Interviewer: The target is protein-L-isoaspartate O-methyltransferase from Nocardiopsis sp. JB363, possibly a single domain of it: MTMTDQRFVVYLVDPGSGSWASWHVDPRATSHEVRQYGPRELFQEFEAAYQWWLDSGSPDHDRFGMTMSKKQQLIWLDQPANIIASTL

The starting design is a 94-residue minibinder: DEETVVFELPPPAAGPGPRVIRRPAISPRDVYMALVLDALRHFDFRDSVAVDDGDISSRVSARLDPDGRILEIELRFRRPNRPPIRIVRRIYLQ

A model of the two together, with the target as the first chain:
Amino acid sequence: MTMTDQRFVVYLVDPGSGSWASWHVDPRATSHEVRQYGPRELFQEFEAAYQWWLDSGSPDHDRFGMTMSKKQQLIWLDQPANIIASTL
Amino acid sequence: DEETVVFELPPPAAGPGPRVIRRPAISPRDVYMALVLDALRHFDFRDSVAVDDGDISSRVSARLDPDGRILEIELRFRRPNRPPIRIVRRIYLQ
């Protein structure tokens, strides 16, 4: 994955609840103004995922996987037996 | 032969004034990684995909297009006696 030094906008959207969040990502900023709406606090969810990633030693994306069944979707690290989360 | 499900993020809805908060910055590089994780937490395919008894698994693939404007997250599942499923989520960066 190639990183750029460009400023860009992130939009997080959950159509089910009508929630959204957006902010400008600026490589020079120390803080961002986050705008969000709706019953789900989507930026806080994103920020929690980010903090988990840091606390786990910042694994590359290709170490993650998903197992799907009729009842659930499970996120795993490295191998399917190592379940780290269940999706919403 | 392969079933493909693509999820695209709609633009934010116009409406009553949003909540505005100020949060510590996350670097552009780290945002890409956190977006992959956040997207995995929001994928719910059980209503739109025929899943038989038993579990199917896929490793995550993610790529940023050459222009740096589309982050694409892909899962590929093999199913017994059914076409494979390719699931793609695109996040547009502007």

What does the site look like?

Designer: All structures and binding effects here come from computation, not measurement. The binder's helix lies against an aromatic surface that includes target Phe46, Tyr50, Trp52 and Trp53. Binder Arg19 to Arg23 pair backbone to backbone with target His32 to Gln36, while binder Ile56 to Val60 pair with target Phe64 to Met68.

Interviewer: Each variant adds substitutions to the template, the best binder so far. What does D44N+S58R do?

Designer: It is predicted to be damaging. Binder position 44 only grazes target Gln73 either way, and strand residue 58 keeps its backbone hydrogen bond to target Met66. Binder Asp53 loses its salt bridge to target Lys70, but the substituted positions offer no clear explanation.

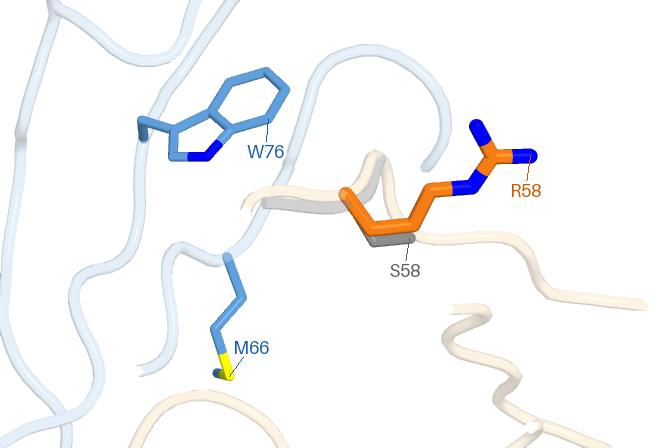
S58R beside target Met66 and Trp76, with the old side chain gray, the new one orange and target residues blue. Each close-up shows one of several predicted models, with close polar atoms joined by dashes; the description keeps to bonds found in a majority of the models.

Interviewer: And M33R+F77I?

Designer: That is a poorer predicted binder. In the binder's helix, Met33 rests against target Trp53, Asp60 and His61, whereas arginine keeps only Trp53. Binder Ile77 still meets target Met68, as phenylalanine does. Reduced hydrophobic coverage at either position could be responsible.

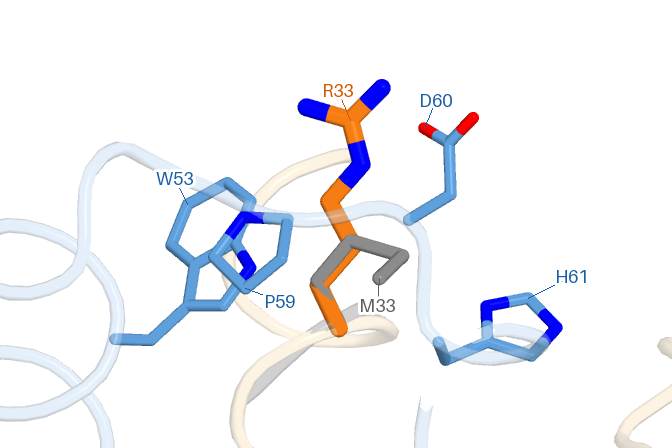
M33R with target Trp53, Asp60 and His61.

Interviewer: What about R29Y+R59L?

Designer: The pair is expected to hurt. Binder position 29 trades target Met3 for Trp53 and a hydrogen bond to Asp60. On the binder's strand, Leu59 still touches target Trp76 but cannot make arginine's hydrogen bonds to the backbone of target Asp62 and Asp78. That loss may outweigh the gains.

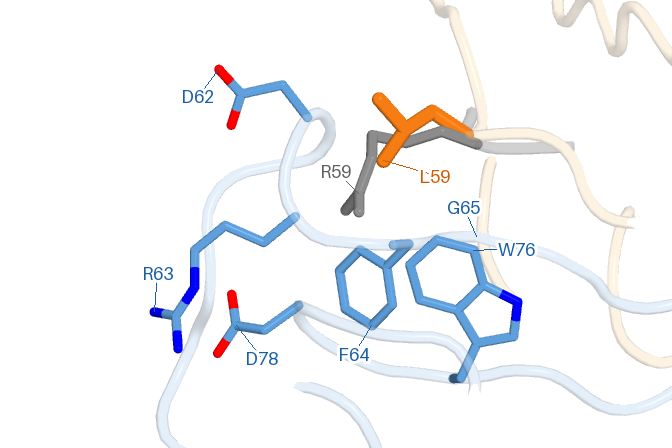
R59L among target Asp62, Trp76 and Asp78.

Interviewer: How does P12V+A62H fare?

Designer: It is predicted to be damaging, for no obvious local reason. Binder Val12 preserves proline's contacts with target Tyr11 and Trp20, and binder His62 adds a hydrogen bond to target His61. Farther away, the end of the binder's helix lets go of target Leu88.

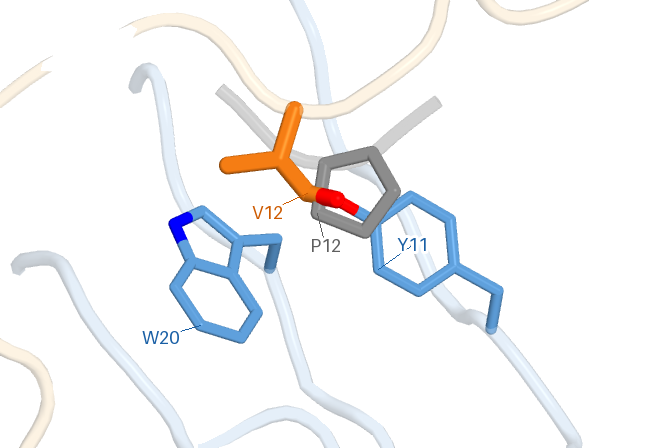
P12V beside target Tyr11 and Trp20.

Interviewer: What happens with R46E+D52S?

Designer: Predicted binding is poorer. In a binder loop, Arg46 hydrogen-bonds to the backbone of target Lys71 and lies against Gln72 and Gln73; glutamate finds no lasting contact. Its carboxylate cannot donate that bond, which may matter. Binder position 52 stays at the fringe of target Lys70.

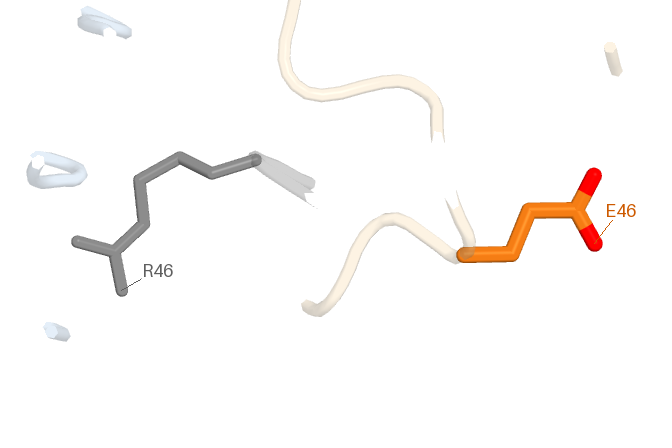
R46E, with the old binder overlaid on the new pose and no target residue near enough to draw.

Interviewer: And V60R+S61P?

Designer: This is expected to hurt badly. Binder Val60 makes a backbone hydrogen bond to target Phe64 and nestles against Phe64 and Gly65. Arginine gives these up for target Asp62, while binder Pro61 meets Phe64. A long charged side chain beside a rigid proline plausibly disrupts the end of the strand pairing.

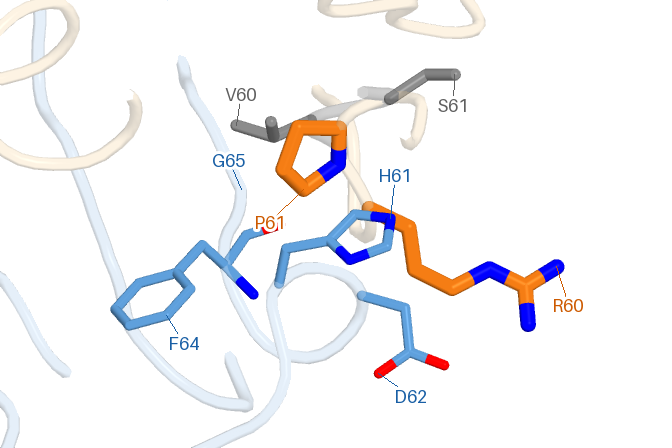
V60R+S61P near target Asp62, Phe64 and Gly65.

Interviewer: What does L75M+L93S do?

Designer: It gives a poorer predicted binder. These binder strand positions still touch target Met66 and Phe8, respectively. Small, polar serine probably covers an aromatic ring less well than leucine, though its effect cannot be separated from that of L75M.

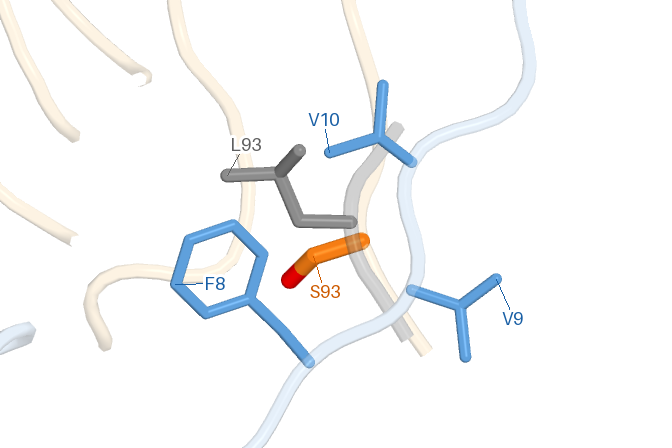
L93S beside target Phe8, Val9 and Val10.

Interviewer: How about D38L+L40W?

Designer: It is predicted to be severely damaging. In the binder's helix, Leu38 keeps target Phe46 and adds Leu12 and Ala49. Position 40, however, leaves target Met66 and Ile75 for His61 and Phe64, and binder Pro12 and Pro16 lose contacts. Tryptophan may be too large for leucine's place, though either substitution could be at fault.

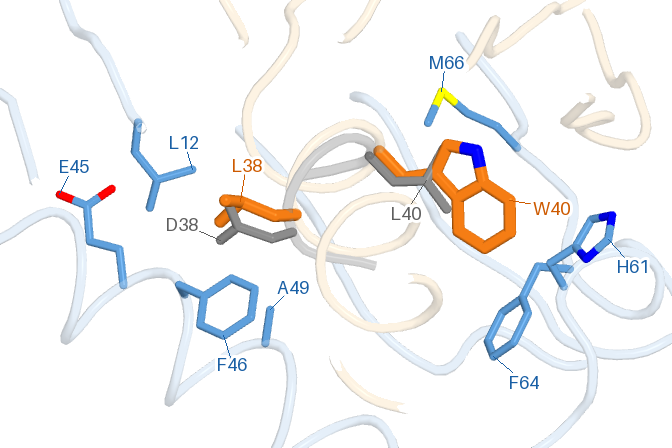
D38L+L40W with target Leu12, Phe46, Ala49, His61, Phe64 and Met66.

Interviewer: And R46K+S61N?

Designer: That is predicted to be tolerated, without a gain, so the starting design remains the template. Binder Lys46 replaces arginine's contacts with a backbone hydrogen bond to target Gln73, and position 61 still only skims target His61. Compared with the glutamate variant, this hints that positive charge suits position 46.

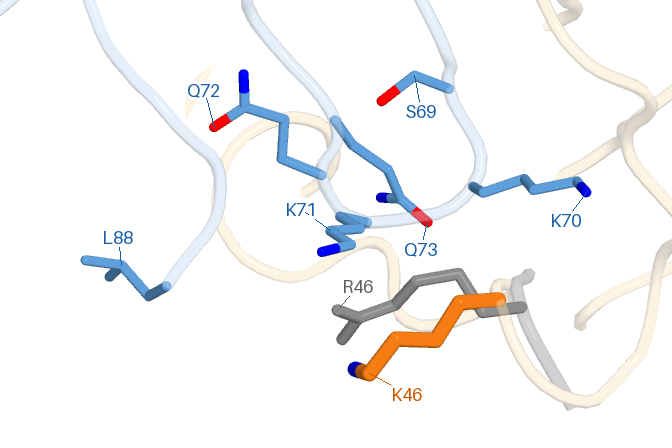
R46K near target Lys71, Gln72 and Gln73.

Interviewer: What about R41W+H42F?

Designer: The pair is predicted to be advantageous, and this variant becomes the template. At the end of the binder's helix, Arg41 contacts target Ile75 and Leu88; tryptophan instead lies against Trp52, Ile75 and Ala85. Binder position 42 shifts from target Leu88 to Glu45. A broad indole ring seems suited to that nonpolar patch, although neither substitution is assessed alone.

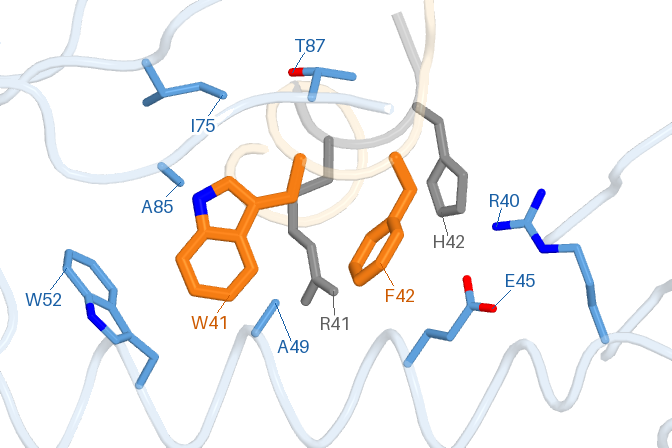
R41W+H42F with target Glu45, Trp52, Ile75 and Ala85.

Interviewer: How does R19Y+A34S compare with that template?

Designer: It is a poorer predicted binder. Binder position 19 keeps its backbone bond to target Gln36, and position 34 stays against target Phe46 and Tyr50. Placing a hydroxyl between those rings may be costly, as may removing a positive charge near target Glu41.

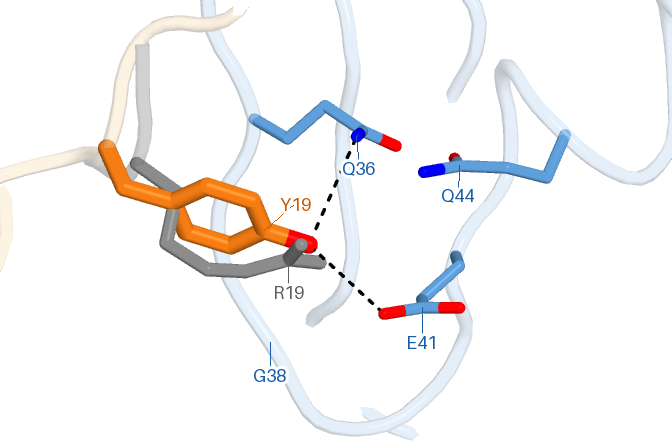
R19Y near target Gln36, Gly38 and Glu41.

Interviewer: And F43E+S57R?

Designer: These substitutions are expected to help, and both join the template. Binder loop position 43 holds target Gln73 through its backbone, before and after. On the binder's strand, Ser57 hydrogen-bonds to target Thr67, whereas arginine lies along Thr67 and extends to Pro80. That longer reach could explain the gain, but the glutamate may contribute too.

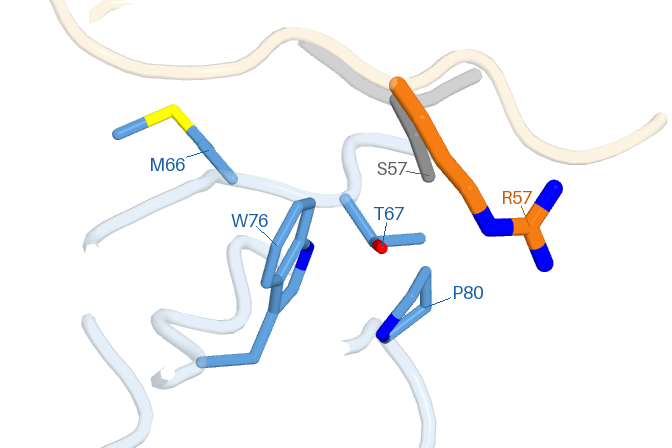
S57R beside target Thr67, Trp76 and Pro80.

Interviewer: What does P16L+V20M do?

Designer: Predicted binding is essentially unchanged, so the template stays. Binder Leu16 largely gives up proline's contact with target Tyr37, while binder Met20 reaches target Arg35 as well as Glu33. The changes may cancel, or both may matter little.

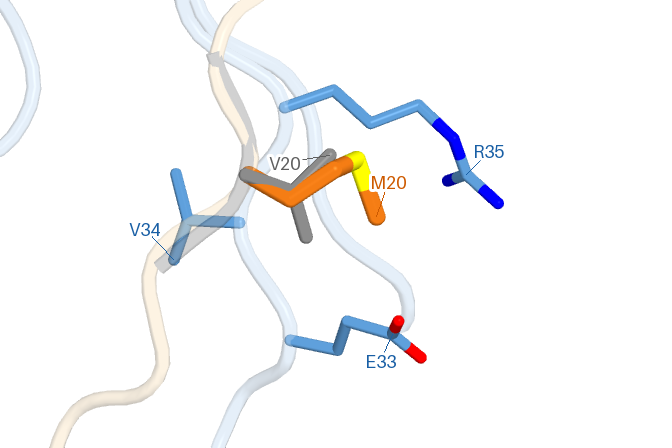
V20M with target Glu33, Val34 and Arg35.

Interviewer: How about D67R+L93M?

Designer: It is predicted to be tolerated, but is not kept. Binder position 67 goes from brushing target Gln6 to no stable contact. Binder Met93 sits against target Phe8 as leucine does, consistent with a preference for a nonpolar side chain there.

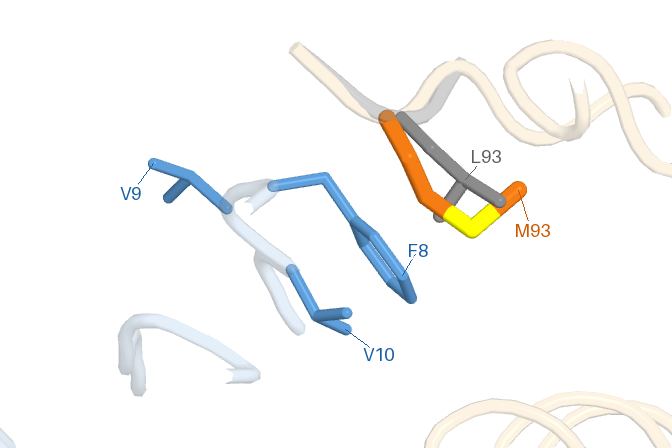
L93M beside target Phe8, Val9 and Val10.

Interviewer: And D44N+V51P?

Designer: The predicted effect is neutral, and the template stands. Binder Asn44 now touches target Leu88, and binder Pro51 keeps valine's contacts with target Met68 and Ser69. This casts suspicion on S58R in the earlier D44N variant, though the template differs.

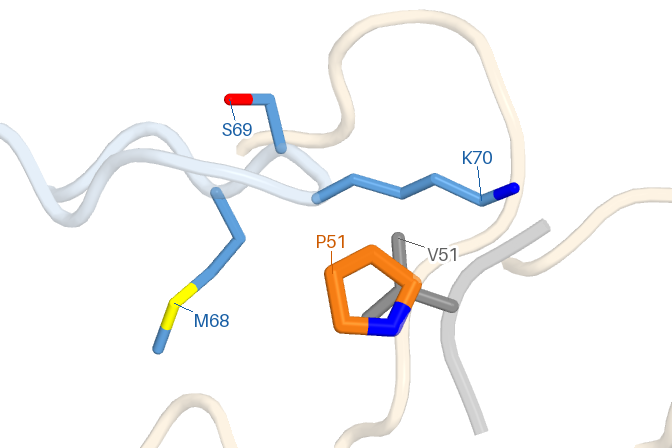
V51P near target Met68, Ser69 and Lys70.

Interviewer: What happens with R23K+F45Y?

Designer: It is expected to hurt. Yet binder Lys23 retains the backbone bond to target His32 and the salt bridge to Glu47, and binder Tyr45 retains target Met66 and Gln73. Contacts elsewhere come and go without clearly explaining the decline.

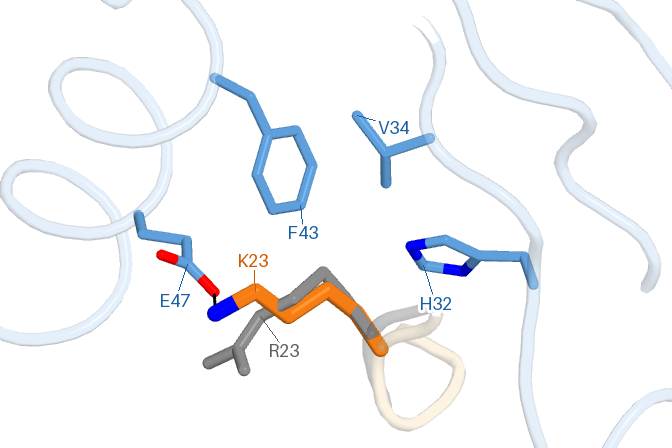
R23K with target His32, Val34, Phe43 and Glu47.

Interviewer: What about R22M+L35I?

Designer: That is a far poorer predicted binder. In the template, binder Arg22 hydrogen-bonds to target Ser31 and lies along His32 and Glu33, while binder Leu35 meets target Val10 and Phe46. The variant cannot be placed reliably, so its contacts are unknown. Methionine lacks arginine's hydrogen-bond donors, and beta-branched isoleucine may fit the helix less well, but both explanations are speculative.

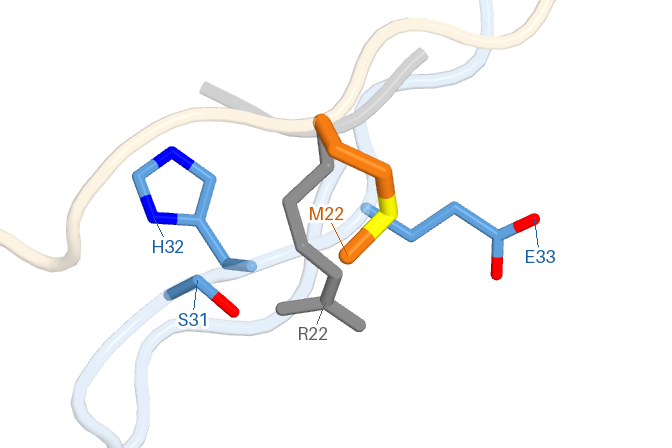
R22M with target Ser31, His32 and Glu33.

Interviewer: How does A62I+L64M fare?

Designer: It is predicted to be tolerated, leaving the template in place. Binder Ile62 still touches target His61, though without alanine's backbone hydrogen bond. Binder position 64 loses only a marginal contact with target Thr2.

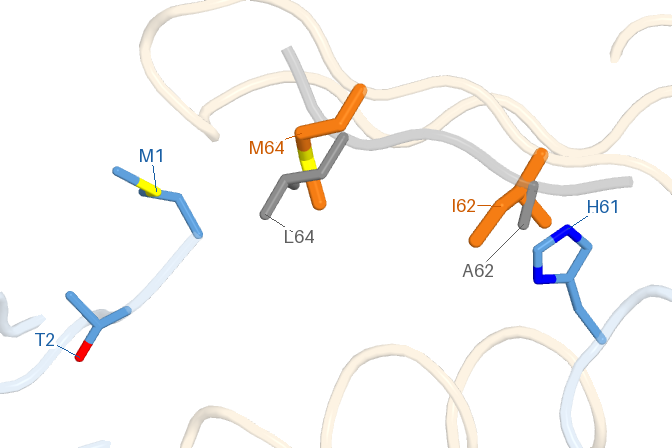
A62I+L64M near target Met1, Thr2 and His61.

Interviewer: And V60Y+S61N?

Designer: The pair is predicted to be very damaging. Binder Tyr60 keeps valine's contacts with target Phe64 and Gly65, and position 61 remains peripheral, so the local contacts do not show why, although binder Arg59 no longer rests on target Asp62. Since S61N is tolerated alongside R46K, tyrosine is the likelier cause, perhaps through its bulk.

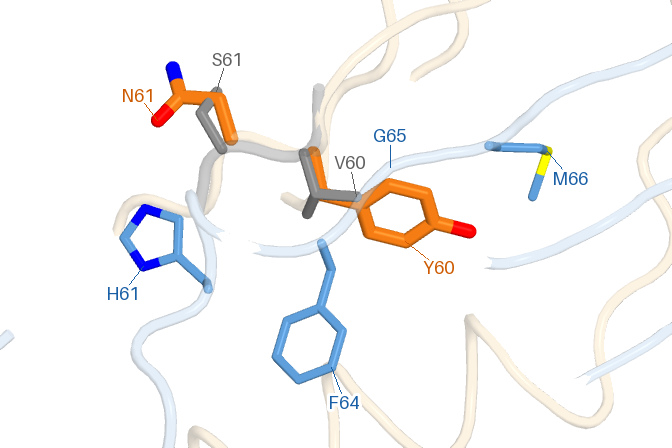
V60Y+S61N beside target His61, Phe64 and Gly65.

Interviewer: Which design comes out best overall?

Designer: The best predicted binder carries R41W+H42F+F43E+S57R, and its interface is modelled with confidence. Its sequence is: DEETVVFELPPPAAGPGPRVIRRPAISPRDVYMALVLDALWFEDFRDSVAVDDGDIRSRVSARLDPDGRILEIELRFRRPNRPPIRIVRRIYLQ

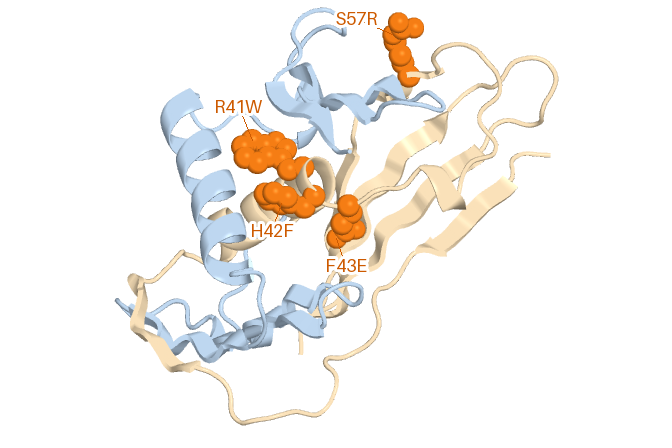
The final complex, with the target pale blue, the binder pale orange and the side chains that differ from the start as orange spheres.

Interviewer: What does this target want from a binder?

Designer: The predictions favor a helix covering the aromatic surface, flanked by strands that pair with the target's backbone. Along that helix, they favor nonpolar Met33, Ala34, Leu35 and Leu40, with aromatic Trp41 and Phe42 at its end, where the tryptophan reaches target Trp52, Ile75 and Ala85.

On the binder's strands, they favor arginine at 22 by target Ser31, at 23 by Glu47, and at 59 by the backbone of Asp62 and Asp78. Binder Arg57, reaching target Pro80, is favored together with binder Glu43. The binder also appears to need compact valine at 60, a positive residue at 46 and a hydrophobic one at 93.

The combinations most strongly disfavored are those putting arginine or tyrosine at 60, along with D38L+L40W and R22M+L35I. Because the substitutions come in pairs, each single-position preference remains an inference.